Interviewer: The target is preprotein translocase subunit TatB from a Clostridiaceae bacterium: MKQLNACGLSCPEPVLMVRNAVASGAETIEVKVDDPTPRENIIRFAENKGFKVSETQEDGVFVLMLTR

The starting antibody Fv, numbered sequentially along its heavy (HC) and light (LC) chains, is: VH: QVQLQQPGAELVQPGTSVRLSCKASGYTFTNYDIHWVKQRPGQGLEWIGEISPLFDLTNYNEKFKTKATLTVDKSSSTAYMQLSSLTSEDSAVYYCTRDSESTLAFAYWGQGTLVTVSA VL: DIQMTQSPASLSASVGETVTITCRASGNIDGFFAWYQQKQGKSPQLLVYNTKPYSDGVPSRFSGSESGTQYSLKINSLQPEDFGSYYCQHPGVIPYTFGSGTKLELK

Here is the predicted structure of the unmutated complex.
């Protein structure tokens, strides 16, 4: 499982972290973001790459679990 | 240096198929998607679809789903697009393009292949 | 699908003028917007991602701005090499739709 922390990063950095993990062959990715905009962008990107996305929140942080 | 190399032109007959090539160099081929874009003479740009070489995963614009088939040959770092059942509507320049390292926008473009479907 | 409404369709201007072209998305595309330049007979070239020139090779006279779902490309002090066609695009939501284009012509 690949774990990413994109909290505090400006677009497009959160999505690029996920893109790079996918390109390296990761099939399970956990990514933390603290803003609705990167959250939405990561979900869209991951679904376009065949990932299923589940989400929880922990202390105002979105925790996205990407699996394929 | 990232390069996407396309043949300049293809002259084809209606009702046939053609396979367009896009040879990539200057980067690790499986790390980036290849996109295809259509431009008819004097017209705008239309996104046809994308292929993720690592997974052989394709996504198509619905308009082109029965017209175009995207494939790759990883051993030669080459992307292909087959256009089937050609009509005059398919006469256009077809570009292959790749996203940038720092955005999802299309930063690297082939020179385009002019497909002419003769009557 | 997200539609990209680009305006104007054509624009005549002189060297040295400042021009602005606009593109409105029919839905939320925050963080995934691009402007391309295409000179006659050439491939498109990425100019601006969101509001910033894509690379140091893009002249500083090109800048973008964003307000809600509306994006603008501003070209300060037009040069002869700036005439051609300009396209907006959202590259984040399939299908990755382009605007219909703006042809910038020498007056």

Designer: All structures and binding outcomes here are predictions from modelled complexes, not measurements.

Interviewer: Is the HC D99->E mutant a stronger binder?

Designer: Yes, it is predicted to be far stronger. The starting design has no reliable docking position, whereas E99 in CDR-H3 forms a salt bridge with target R19. Glutamate carries the same charge as aspartate one carbon farther out, which probably supplies the reach. This becomes the running best.

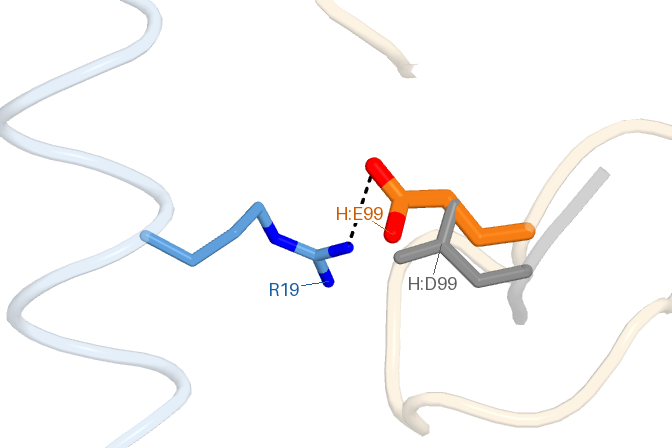
HC D99->E beside target R19, with the old side chain gray, the new one orange and target residues blue. Only one of the repeated predictions is pictured each time, with dashes for its possible hydrogen bonds; a bond that most other predictions lack is treated as absent in the text.

Interviewer: True or false: LC Y49->S would outperform the running best.

Designer: False, it is expected to underperform badly. Framework residue Y49 rests against target P12, and with serine the complex no longer settles into a clear arrangement. Aromatic rings pack well on proline, and serine probably cannot replace that surface.

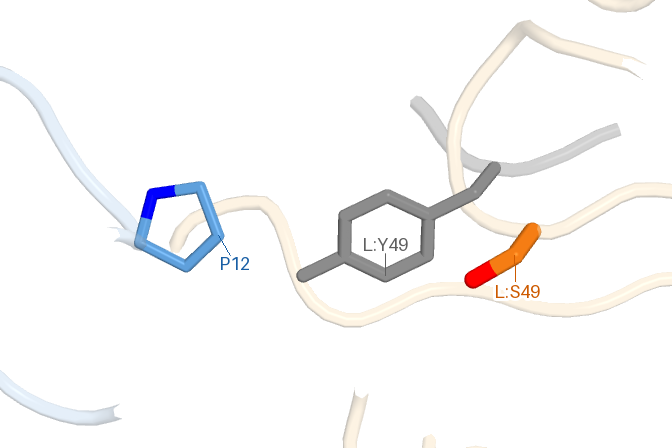
LC Y49->S near target P12.

Interviewer: What's the binding verdict on HC N59->T/HC L104->Q/LC D30->V?

Designer: Unfavorable: much weaker predicted binding, with no dependable pose. In the running best, HC N59 hydrogen-bonds to the backbone of target N48, HC L104 packs against target V15, and LC D30 touches target T37 and hydrogen-bonds to N41. Glutamine brings polarity to a greasy contact and valine removes a hydrogen-bonding group, but no replacement can be singled out.

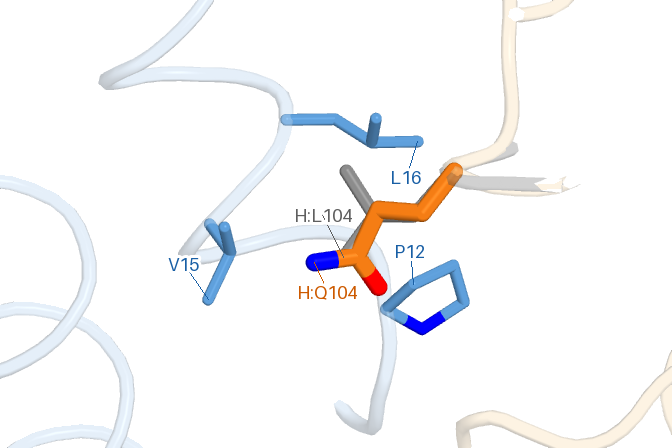
HC L104->Q laid onto the earlier design's pose, with target P12, V15 and L16.

Interviewer: Does HC D33->W/HC E99->W/LC Y49->M make the binder stick better?

Designer: No, modelled binding is much worse, and the docking becomes uncertain. Bulky, neutral tryptophans displace the acids that pair HC D33 with target K49 and HC E99 with target R19. Methionine also removes the ring lying on target P12. Any of these could contribute.

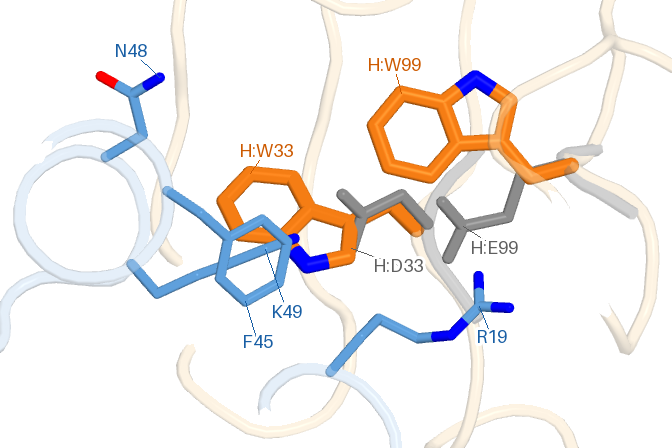
HC D33->W/HC E99->W laid onto the earlier design's pose, with target R19, F45, N48 and K49.

Interviewer: Should HC L54->V/HC N59->E/LC G31->M be considered a gain-of-binding mutant?

Designer: No, it is predicted to lose heavily and cannot be placed reliably. Beforehand, HC L54 only grazes target V22, A23 and G25, and LC G31 brushes target C11. Glutamate lacks the amide that HC N59 can use to donate a hydrogen bond to the target's N48 backbone, while methionine adds bulk where glycine has none. Their separate effects are unknown.

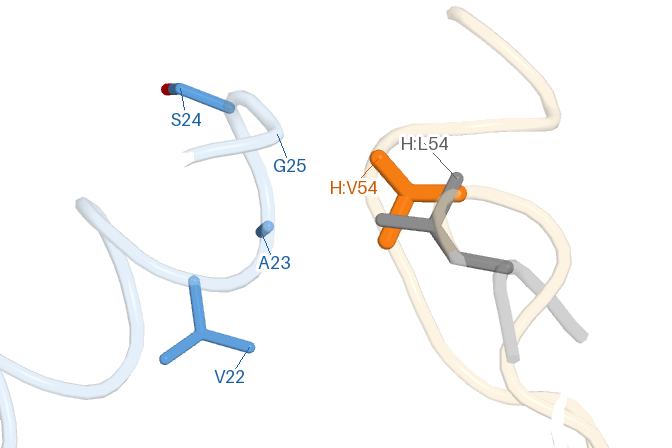
HC L54->V near target V22, A23, S24 and G25.

Interviewer: Is LC Y49->R a stronger binder?

Designer: No, it is computed to be far weaker, without a settled pose. Arginine is large, yet fails as serine does. That suggests target P12 favors tyrosine's ring over mere bulk.

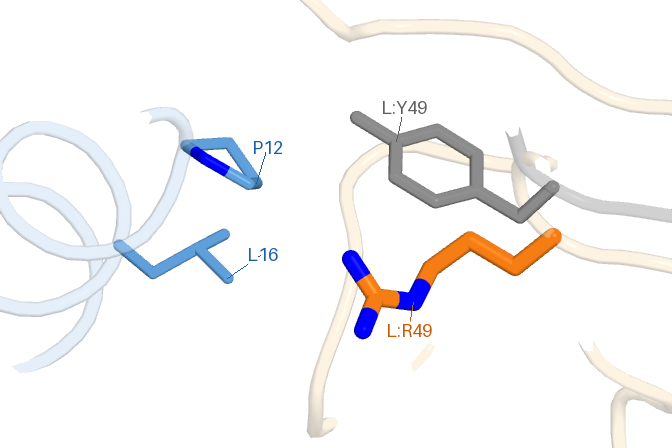
LC Y49->R near target P12 and L16.

Interviewer: True or false: HC E99->D/HC S102->D/LC F33->L would outperform the running best.

Designer: False, it is expected to fall far behind, with no clear binding mode. HC S102 lightly touches target P12, L16 and R19, and LC F33 has no lasting target contact. Shortening HC E99, the salt-bridge partner of R19, restores the starting design's aspartate. That makes it the likeliest cause, though the other replacements may matter.

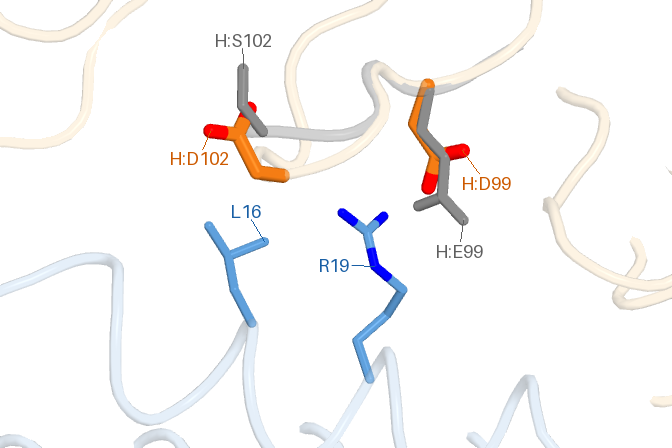
HC E99->D/HC S102->D laid onto the earlier design's pose, with target L16 and R19.

Interviewer: What's the verdict on HC F55->L?

Designer: Favorable: much stronger predicted binding. In CDR-H2, phenylalanine packs against target V22 and R68, whereas leucine lies against K49 and R68. The backbone of HC T103 also gains a hydrogen bond to target R19. The smaller, branched side chain may nestle better along the hydrocarbon stems of lysine and arginine. L55 joins E99 in the running best.

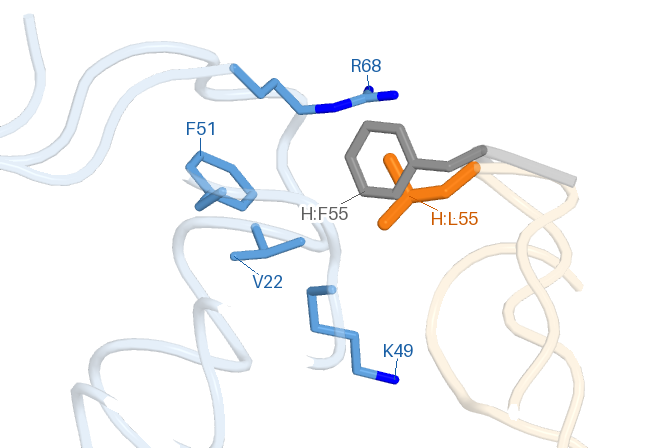
HC F55->L among target V22, K49, F51 and R68.

Interviewer: Does HC L55->M/HC T103->K/LC Y49->F improve binding?

Designer: No, predicted binding is much worse, and no convincing complex forms. Methionine alters the fit of HC L55 against target K49 and R68. Lysine adds positive charge where HC T103 bonds to target R19, which could repel. Phenylalanine keeps a ring for target P12 but drops the hydroxyl. The blame cannot be divided among them.

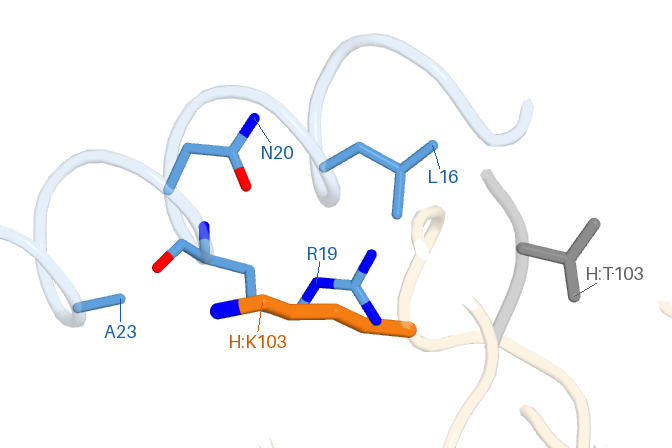
HC T103->K laid onto the earlier design's pose, with target L16, R19, N20 and A23.

Interviewer: Should LC D30->N be considered a gain-of-binding mutant?

Designer: No, the model has it losing a great deal, with no trustworthy pose. In CDR-L1, D30 packs against target T37 and N41 but sits near the like charge of E40. A neutral amide should ease that repulsion, so the contacts don't explain this result.

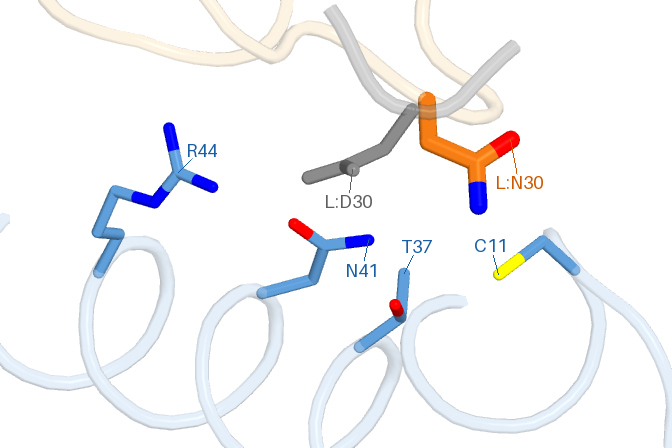
LC D30->N near target C11, T37, N41 and R44.

Interviewer: Is LC F32->L a stronger binder?

Designer: No, it is predicted to be far weaker. Phenylalanine in CDR-L1 covers target C11, P12 and N41, and leucine keeps only P12 and N41. HC E50 gains a salt bridge to target K49, but HC S52 loses its hydrogen bond there. The backbone bond from LC G92 to target R44 also goes, as does HC Y32's packing on target R19. With these neighbors, the smaller side chain seems to shift the wider interface.

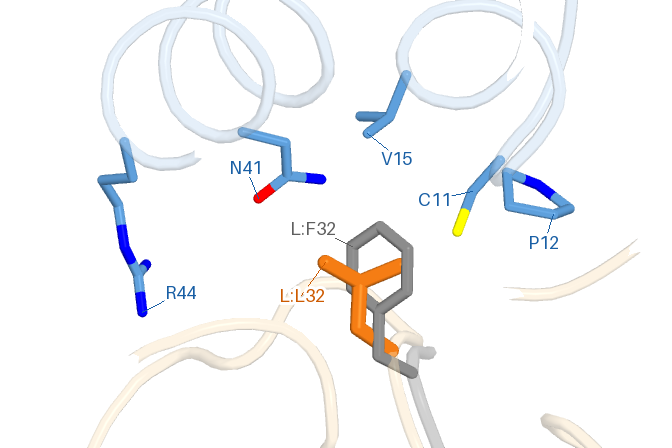
LC F32->L among target C11, P12, V15, N41 and R44.

Interviewer: True or false: HC T103->L would outperform the running best.

Designer: False, it is expected to do far worse. The backbone hydrogen bond from T103 to target R19 disappears, and leucine only skims L16 and R19. LC F32 picks up target V15, but HC S52 and LC G92 lose their bonds to target K49 and R44. Threonine may help shape CDR-H3 so that its backbone meets the arginine.

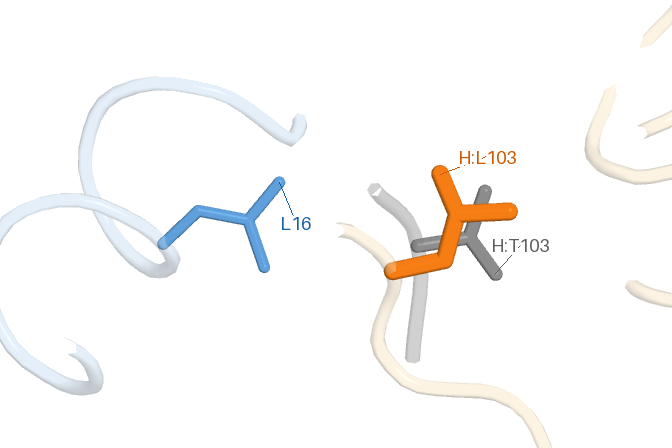
HC T103->L near target L16.

Interviewer: What's the verdict on HC S100->I?

Designer: Unfavorable: much weaker computed binding, with the docking unresolved. S100 also hydrogen-bonds to target R19 through its backbone. Isoleucine has the same backbone atoms, so its branched bulk may instead distort the loop.

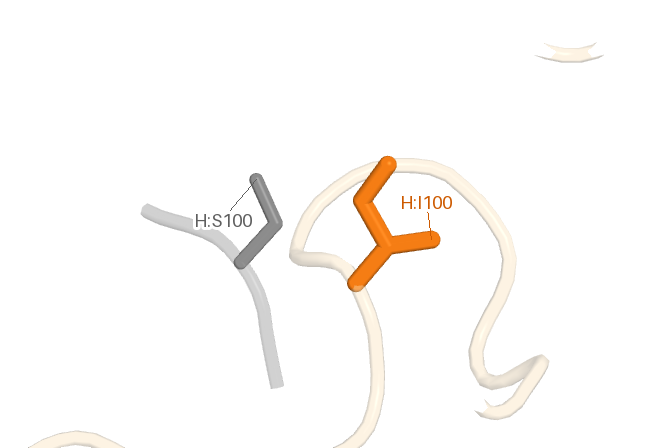
HC S100->I, with no target residue close enough to be drawn.

Interviewer: Does LC D30->N/LC F32->L/LC P91->D make the binder stick better?

Designer: Yes, it improves predicted binding. LC N30 still packs against target T37 and N41, and now hydrogen-bonds to E40 and N41 without the charge conflict. LC L32 keeps only N41. Position 91 in CDR-L3 makes no persistent target contact as either residue.

Elsewhere, HC E50 pairs with target K49, HC L55 reaches target V22, and HC L104 packs on target R19. The HC S52 and LC G92 hydrogen bonds go, along with HC E99's packing on R19, though its salt bridge stays.

N30 and L32 each fare badly alone, so the gain depends on combination. D91 might reshape the neighboring loops, but its role is not isolated. All three enter the running best.

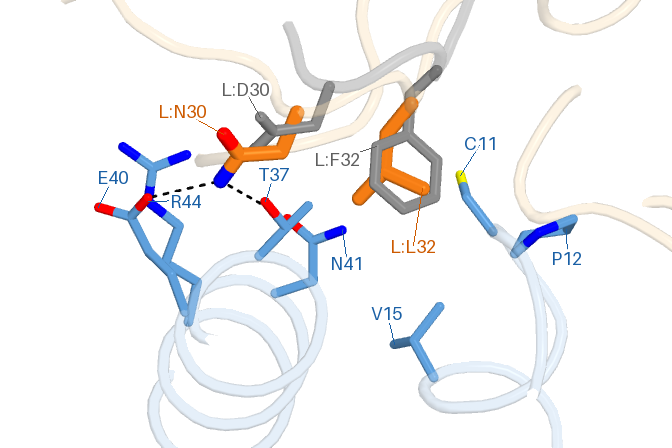
LC D30->N/LC F32->L with target C11, P12, V15, T37, E40, N41 and R44.

Interviewer: Should HC E101->D be considered a gain-of-binding mutant?

Designer: No, it is predicted to lose substantially. Both residues make the backbone hydrogen bond to target R19, and LC L32 even regains contact with target P12. These contacts don't account for the drop. E101 stays.

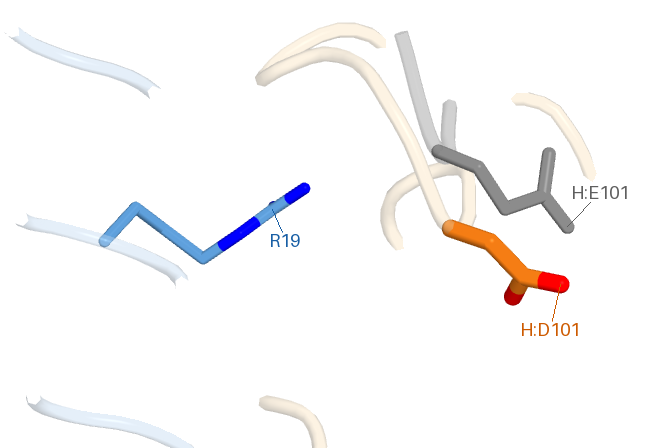
HC E101->D beside target R19.

Interviewer: Which design is best overall?

Designer: The one carrying HC D99->E/HC F55->L/LC D30->N/LC F32->L/LC P91->D. It has a confidently modelled interface and is predicted to bind far better than the start: VH: QVQLQQPGAELVQPGTSVRLSCKASGYTFTNYDIHWVKQRPGQGLEWIGEISPLLDLTNYNEKFKTKATLTVDKSSSTAYMQLSSLTSEDSAVYYCTRESESTLAFAYWGQGTLVTVSA VL: DIQMTQSPASLSASVGETVTITCRASGNINGLFAWYQQKQGKSPQLLVYNTKPYSDGVPSRFSGSESGTQYSLKINSLQPEDFGSYYCQHDGVIPYTFGSGTKLELK

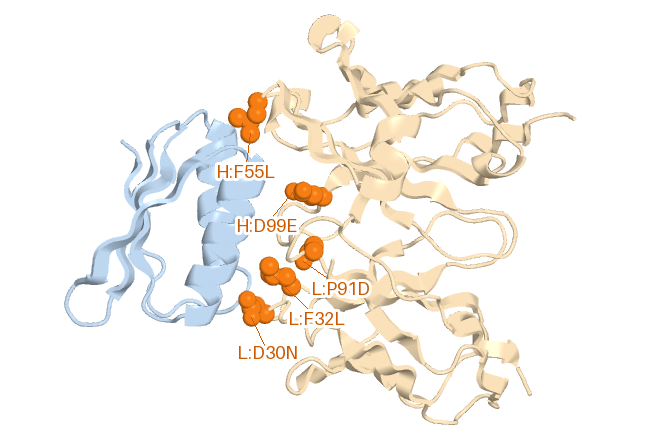
The whole final complex, with the target pale blue, the binder pale orange and side chains that differ from the start as orange spheres.

Interviewer: What does this target want from a binder?

Designer: The predictions favor acidic partners for its basic residues. Target R19 takes a salt bridge from the long acid HC E99, plus backbone hydrogen bonds from HC S100, E101 and T103. Target K49 pairs with HC D33 and E50.

They also favor nonpolar packing around those charges: HC L104 on target V15, L16 and R19, HC L55 on target V22, K49 and R68, and HC L54 and L57 alongside. Target P12 prefers the tyrosine at LC 49.

Along the target helix running from T37 to N48, neutral hydrogen-bonding groups fit. LC N30 meets target E40 and N41, the LC N28 backbone meets R44, and HC N59 and LC Y96 meet N48, with LC V93 and I94 adding packing.

The predictions argue against shortening HC E99 or E101, putting large aliphatic residues at HC 100 or 103, and swapping LC Y49 for serine or arginine. LC N30 and L32 are favored together with D91, and neither should be introduced alone.